# Shaping an antibody interface against Psittacicella HPr

An arginine sits near the start of a helix in the phosphocarrier protein HPr from Psittacicella, just beyond a histidine-bearing loop. Its long, positively charged side chain belongs to the surface studied here with an antibody Fv. Nothing was made or assayed, so every structure and binding effect below is a computed prediction.

Target sequence: MTVSKDLIITAPHGIHMRPATAFAKAAKEFESKVTITAAGETVSAKSPVKIISLNLAKDTAITLTCDGADEEKALETLSALINTLE

Starting Fv: VH: DVQLVESGGGLVQPGGSRKLSCSASGFTFSDYYMHWVRQAPEKGLEWVAYISRSGRLKYYADTVKGRFTISRDDPKNTLFLQMTSLRSEDTAMYYCVRDKDTRYEYGLDFWGQGTTLTVSS VL: DIVMTQATSSVPVTPGESVSISCRSSKSLVFLPDITALYWFLQRPGQSPQLLIYRASNRFSGVPDRFSGSGSGTAFTLTISRLEAEDVGVYYCMQDLDPPFTFGAGTKLELK

Predicted structure:
Amino acid sequence: MTVSKDLIITAPHGIHMRPATAFAKAAKEFESKVTITAAGETVSAKSPVKIISLNLAKDTAITLTCDGADEEKALETLSALINTLE
Amino acid sequence: DVQLVESGGGLVQPGGSRKLSCSASGFTFSDYYMHWVRQAPEKGLEWVAYISRSGRLKYYADTVKGRFTISRDDPKNTLFLQMTSLRSEDTAMYYCVRDKDTRYEYGLDFWGQGTTLTVSS
Amino acid sequence: DIVMTQATSSVPVTPGESVSISCRSSKSLVFLPDITALYWFLQRPGQSPQLLIYRASNRFSGVPDRFSGSGSGTAFTLTISRLEAEDVGVYYCMQDLDPPFTFGAGTKLELK
Repeated sequence: MTVSKDLIITAPHGIHMRPATAFAKAAKEFESKVTITAAGETVSAKSPVKIISLNLAKDTAITLTCDGADEEKALETLSALINTLE
Repeated sequence: DVQLVESGGGLVQPGGSRKLSCSASGFTFSDYYMHWVRQAPEKGLEWVAYISRSGRLKYYADTVKGRFTISRDDPKNTLFLQMTSLRSEDTAMYYCVRDKDTRYEYGLDFWGQGTTLTVSS
Repeated sequence: DIVMTQATSSVPVTPGESVSISCRSSKSLVFLPDITALYWFLQRPGQSPQLLIYRASNRFSGVPDRFSGSGSGTAFTLTISRLEAEDVGVYYCMQDLDPPFTFGAGTKLELK
């Protein structure tokens, strides 16, 4: 069982090292597996390196997916966080 | 010309509070992450905190977590460090530092002159 | 936390010589194949730190070409060729791979 949410990257400069590190650190606080899918490619969102590999520019469509015991709390928290990234 | 001017230091007693300011000019302040870095007398550099461009993401060194709050006022081109529960080990020169986080560009490229905080009875 | 180690605290130097300063990290600082999260700063006496080298090997604007950074992974070197008197001060390495960002303890270059 999993939960997902579709989002648009609003960061004016896309997702670079600082925002990728911030998101990955937040995702690591959750027990759930957390992934980001963009343009058909899915990576672990607990790794800043893997997040950066998606080249998430402003206005990129992504799907955030959480799977685990705390999946709904993770999705709610992390989807809100991604809207604040720059 | 890029300028970062820190102020608000001085003598404070242990357990006291102080708010440091950093006034920025000569660049688009809202395009930068901002940091505080400190240096105790005759010691090395210690990173204290940073704040994202929007002010929504903040990170702190473990030594100040829960006592210090970084914030910014972009219309006034000003960075702040609110300090509470001050200890003698917080005695240091405090530097304001800008950071343009892009994949191939440099960060922490401009440092202010610093303002000295002394925490002593 | 990533520990940055500068094993040498002080190096007496003479103008005109070449000097190397070492820095090691407790964890690889390679973020991407073309991005290593390692920086070098110089703090001259009585001055604020200034950026010399970013991303392990790139000279910051205005930094003389006698300064060069090298290394990868966990071991890094700053080399100063044909050292000038104005190059004295304390050299710090720093990582920005993962907060909290951390500095080495510094290596002081001082004239003999």

Numbering runs sequentially along each chain. Antibody residues are marked heavy or light, and all others belong to HPr. The starting design, which had no reliable pose, served as the initial running best.

## Light CDR1 and the Met17 patch

Light F31W strengthened the modelled interaction and became the running best. A pose emerged with the tryptophan against Met17, Pro48, Val49 and Ile52, a nonpolar patch suited to an aromatic ring. With no earlier pose to compare, the reason for its edge over phenylalanine was unclear.

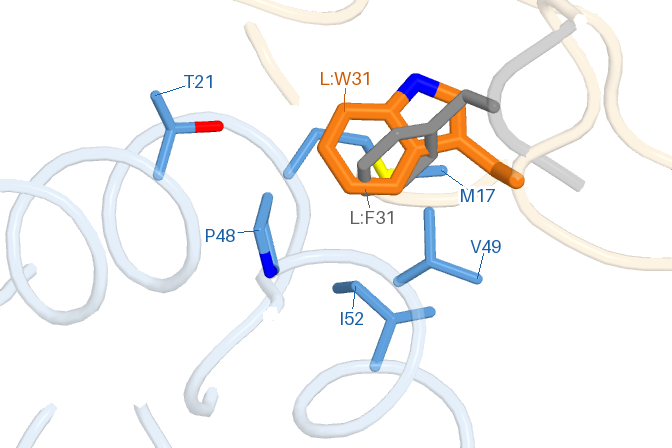
Light F31W beside target Met17, Pro48, Val49 and Ile52, with the old side chain gray, the new one orange and target residues blue. The close-ups each come from a single predicted structure, whose polar contacts are dashed; the text follows the consensus of the predictions, so the two can differ.

## The heavy loops around Arg18 and Glu86

Heavy R53Y left the modelled interface about level and was not kept. The tyrosine preserved the arginine's backbone hydrogen bond to Glu86 and added packing against His13 and Glu86, while heavy Ser54 lost its packing on Glu86.

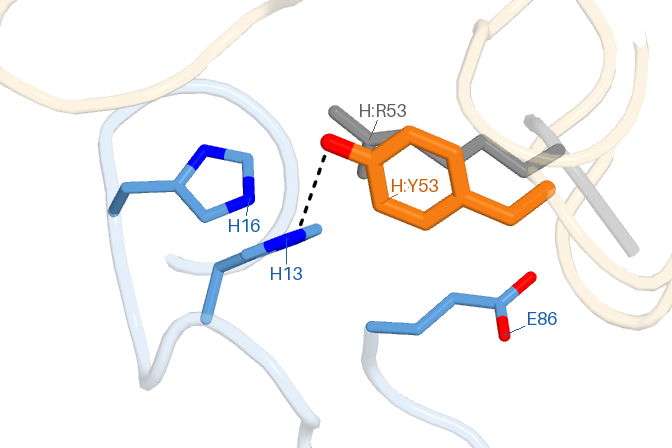
Heavy R53Y with target His13, His16 and Glu86.

With heavy D99E, the modelled interaction became much weaker. The aspartate had formed a salt bridge with Arg18, and the variant had no dependable pose. Since glutamate keeps the charge, its extra length was the likely problem.

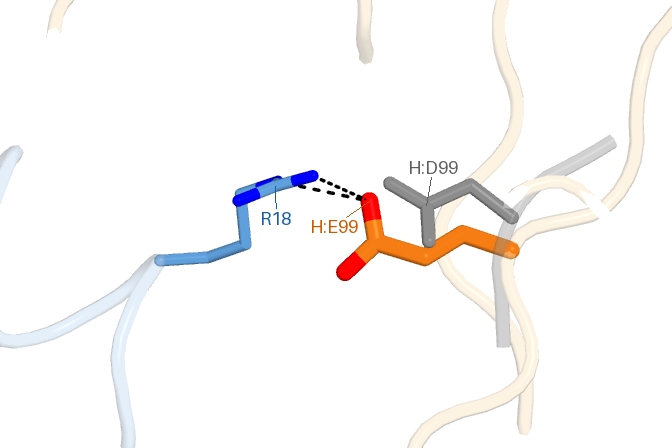
Heavy D99E with target Arg18.

Heavy R53K + D101F made the modelled interface deteriorate sharply. Heavy Arg53 had bonded to Glu86 through its backbone, while heavy Asp101 had hydrogen-bonded to His16 and rested on Arg18. No trustworthy pose remained. A bulky ring may have fitted poorly in that polar spot, but neither substitution was tried alone.

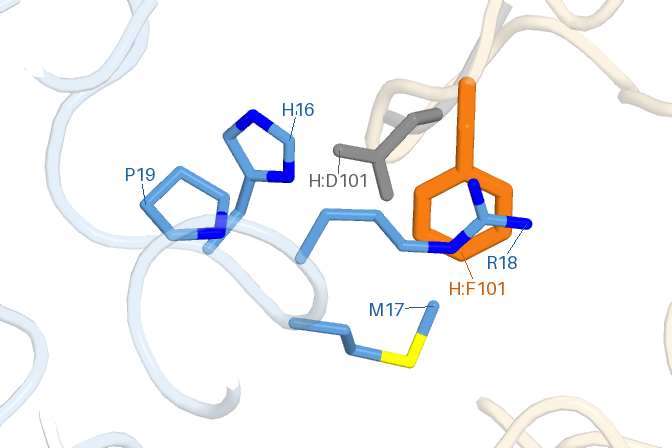
Heavy D101F with target His16, Met17, Arg18 and Pro19.

Heavy D101S + light P99T improved the modelled interface, and both were carried forward. The serine gave up the aspartate's side-chain hydrogen bond to His16 but kept the backbone bond and the packing on Arg18. The threonine traded proline's packing on Thr21 and Lys25 for a side-chain hydrogen bond to Lys25, retaining the backbone bond there. Small hydroxyl side chains plausibly suited these polar surroundings, though the credit could not be divided.

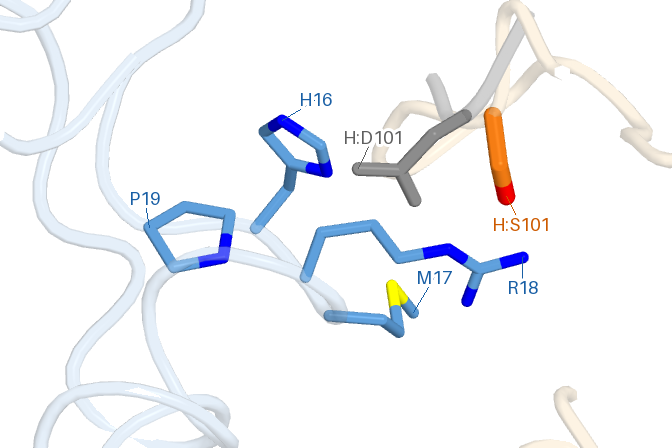
Heavy D101S with target His16, Met17, Arg18 and Pro19.

On this background, heavy R53Y gave a stronger modelled interaction and joined the running best. The ring again lay against His13 and Glu86 and kept its own backbone bond to Glu86, although a bond to that residue's backbone was lost. This time heavy Arg56 gained a salt bridge with Glu86, which may explain why a previously neutral substitution helped.

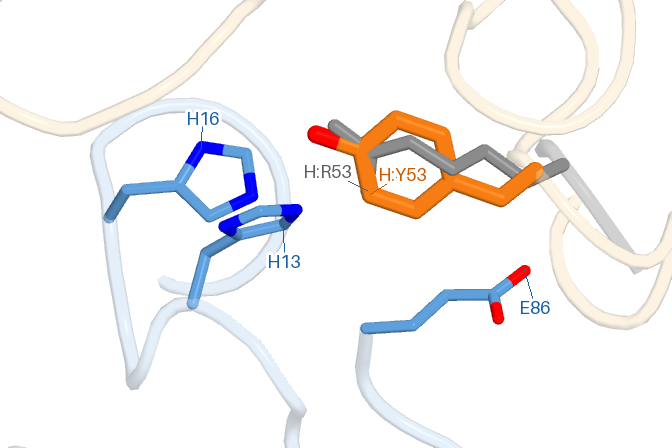
Heavy R53Y with target His13, His16 and Glu86.

## Light CDR1 and heavy CDR2

For light W31F + D34G + T99V, the modelled interaction was far weaker. The phenylalanine covered Met17, Pro48 and Ile52 but missed Val49. Light position 34 had no lasting target contact before or after, and the valine kept the backbone bond to Lys25 while packing against it. Heavy Tyr33, Arg56 and Arg103 lost hydrogen bonds to the target backbone, suggesting a wider shift that could not be traced to one substitution.

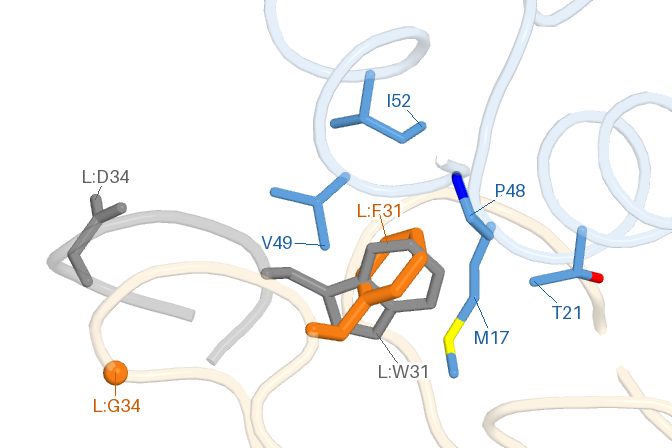
Light W31F + D34G with target Met17, Thr21, Pro48, Val49 and Ile52.

The modelled interface deteriorated with heavy R56S + light L32W. The serine still contacted Thr84, but offered Glu86 a neutral hydrogen bond in place of a salt bridge. The tryptophan lay on Ser53, whereas the leucine had lain on Ile52, and light Lys27 came near the like-charged Lys28. Poorer charge pairing and lost nonpolar contact could both have contributed.

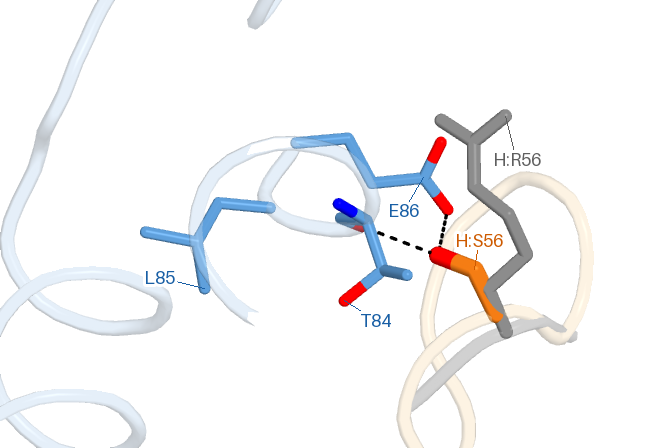
Heavy R56S with target Thr84, Leu85 and Glu86.

Heavy S52G + heavy L57M + light W31F produced a stronger modelled interaction and became the running best. The glycine surrendered serine's hydrogen bond and packing with Glu86. The methionine extended leucine's contact with Leu85 to Pro19 and Glu86, adding a backbone bond to Glu86, as did heavy Gly55. Heavy Arg56 found new hydrogen bonds to Thr10 and Asn83 while losing its bond to Thr84.

The smaller residue and the flexible methionine may together have let the loop settle around the target's terminus. Light Phe31 covered the same patch as tryptophan, including Val49, so the larger ring was evidently dispensable here.

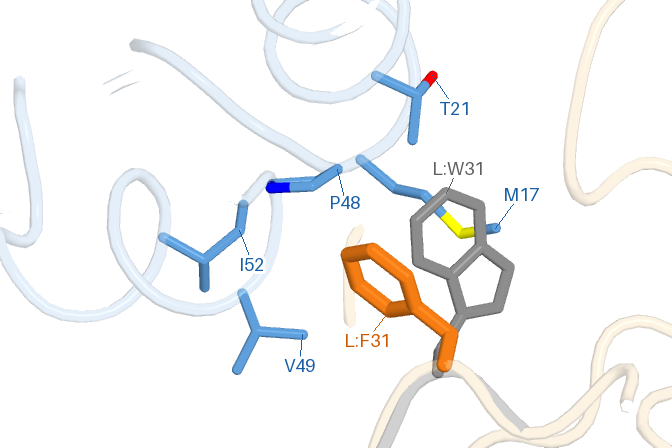
Light W31F with target Met17, Thr21, Pro48, Val49 and Ile52, the old binder laid onto the new pose.

## The CDR3 margins

Heavy L108H made no appreciable difference to the modelled interaction and was set aside. Leucine and histidine both only grazed Arg18, probably too lightly for their chemistry to matter.

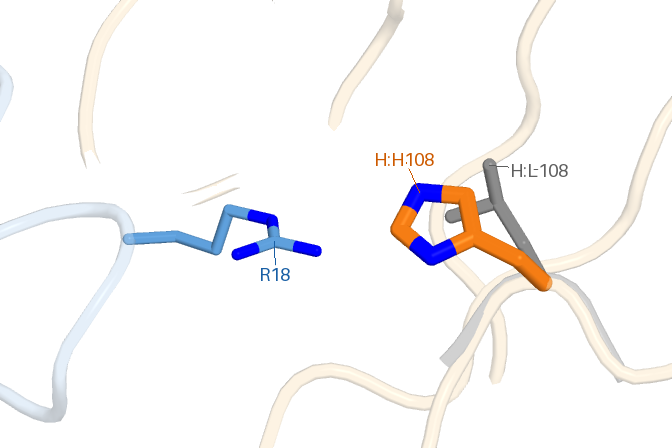
Heavy L108H with target Arg18.

After light L97Y, the modelled interface was essentially unchanged, and the running best stood. Leucine had brushed Met17 and Thr21, while tyrosine brushed Thr21, Pro48 and Val49. Contacts gained by heavy Tyr53 and Arg103 may have offset bonds lost by heavy Gly55 and Arg56.

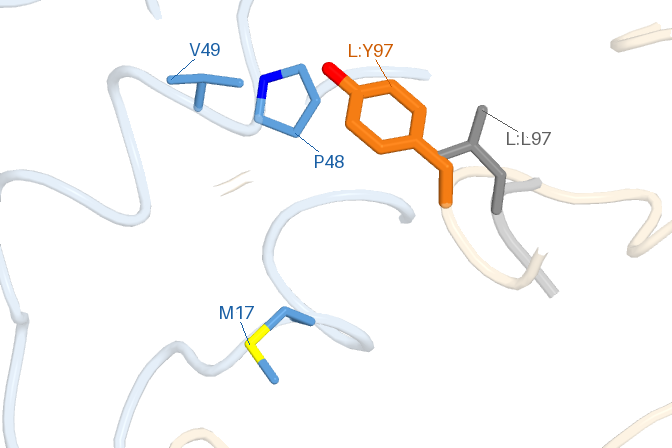
Light L97Y with target Met17, Pro48 and Val49.

## Heavy CDR1 between His16 and Glu86

Heavy Y33L greatly weakened the modelled interaction. The tyrosine had packed against His16, Arg18 and Glu86 and hydrogen-bonded to the Glu86 backbone. Leucine, shorter and without a hydroxyl, scarcely reached Arg18, and light Asp96 lost its backbone bond to that arginine.

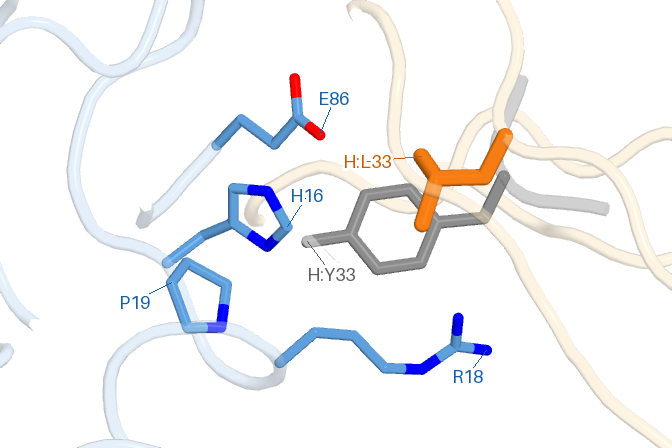
Heavy Y33L with target His16, Arg18, Pro19 and Glu86.

Under heavy Y33H, the modelled interface also deteriorated severely. Histidine made only glancing contact with Arg18 and Glu86, and the salt bridge from heavy Arg56 disappeared. A polar ring was apparently insufficient without tyrosine's reach.

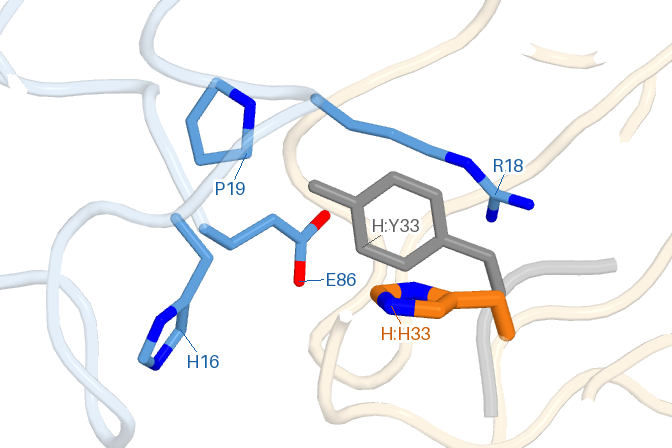
Heavy Y33H with target His16, Arg18, Pro19 and Glu86.

## Heavy CDR2 and the contacts with Arg18 and Lys25

Heavy Y53N + heavy D99G + light T99A left the modelled interaction much weaker, with no credible pose. The variant removed the ring against His13, an acid paired with Arg18 and the threonine beside Lys25. The earlier sensitivity of heavy Asp99 made its loss a likely contributor, though this variant did not isolate it.

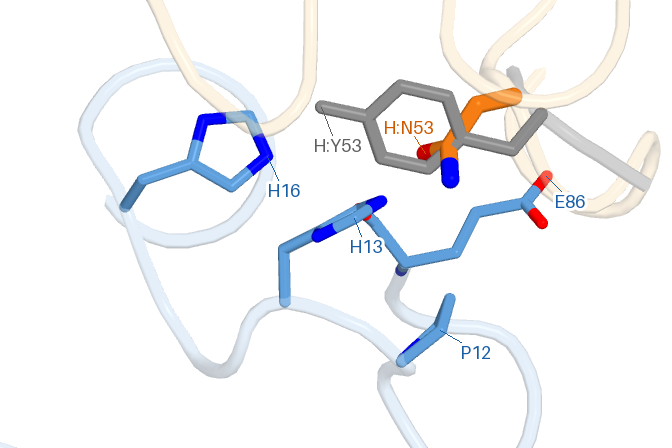
Heavy Y53N with target Pro12, His13, His16 and Glu86, the variant laid onto the earlier design's pose.

Light T99E weakened the modelled interaction. The backbone bond to Lys25 survived, but the glutamate formed no salt bridge, and neighbouring light Asp98 lost its own with that lysine. Adjacent acids may have disturbed an existing pairing.

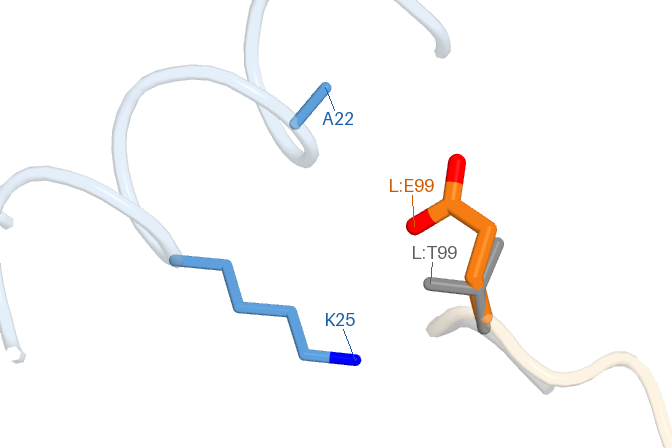
Light T99E with target Ala22 and Lys25.

With heavy Y50W + heavy G55K + light F31V, the modelled interface deteriorated markedly. The tryptophan packed on Arg18 as tyrosine had. The lysine lost glycine's backbone bond to Glu86 and hardly met it despite their opposite charges. The valine kept Met17 and Ile52 but lost Pro48 and Val49. Both a distorted heavy loop and thinner cover of the nonpolar patch were plausible causes.

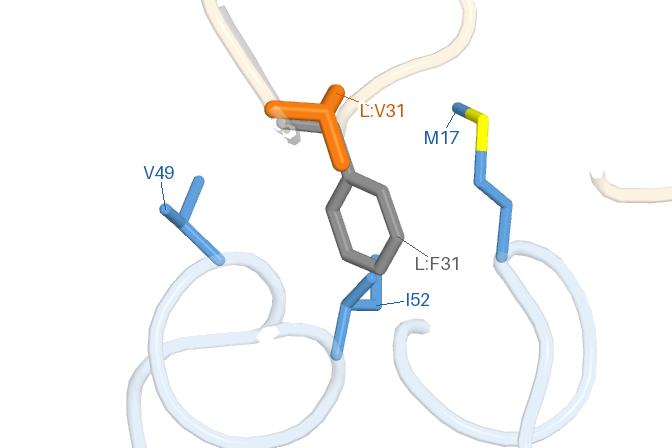
Light F31V with target Met17, Val49 and Ile52, the old binder laid onto the new pose.

## The resulting interface

The best design overall came from the heavy S52G + heavy L57M + light W31F variant. Relative to the start, it carried heavy S52G + R53Y + L57M + D101S and light P99T, with light Phe31 restored. Its modelled interaction was far stronger, and its pose was predicted with confidence.

Final Fv: VH: DVQLVESGGGLVQPGGSRKLSCSASGFTFSDYYMHWVRQAPEKGLEWVAYIGYSGRMKYYADTVKGRFTISRDDPKNTLFLQMTSLRSEDTAMYYCVRDKSTRYEYGLDFWGQGTTLTVSS VL: DIVMTQATSSVPVTPGESVSISCRSSKSLVFLPDITALYWFLQRPGQSPQLLIYRASNRFSGVPDRFSGSGSGTAFTLTISRLEAEDVGVYYCMQDLDTPFTFGAGTKLELK

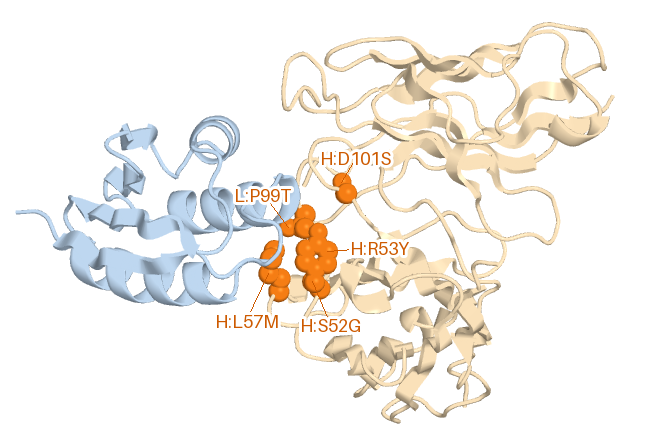
The final complex, with the target pale blue, the binder pale orange and side chains differing from the start as orange spheres.

## What HPr wants from a binder

The predictions favored surrounding Arg18 with acids and rings: heavy Asp99 and light Asp96 for salt bridges, and heavy Tyr33, heavy Tyr50 and light Phe101 for packing. Heavy Tyr33 also linked His16 to Glu86, and small, polar heavy Ser101 bonded to His16 and Arg18.

At Glu86, they favored backbone hydrogen bonds from heavy positions 53 to 57, with Tyr53 against His13, Arg56 supplying positive charge and Met57 covering Pro19 and Leu85. The Met17 patch suited phenylalanine or tryptophan at light 31, while Lys25 was served by light Asp98 beside neutral Thr99.

The predictions argued against lengthening heavy Asp99, shortening heavy Tyr33 or adding an acid at light 99. Bulk at heavy 55 or 101, serine at heavy 56 and valine at light 31 were suspect, but appeared only in combinations. The substitutions tried at peripheral heavy 108 and light 97 offered no predicted gain.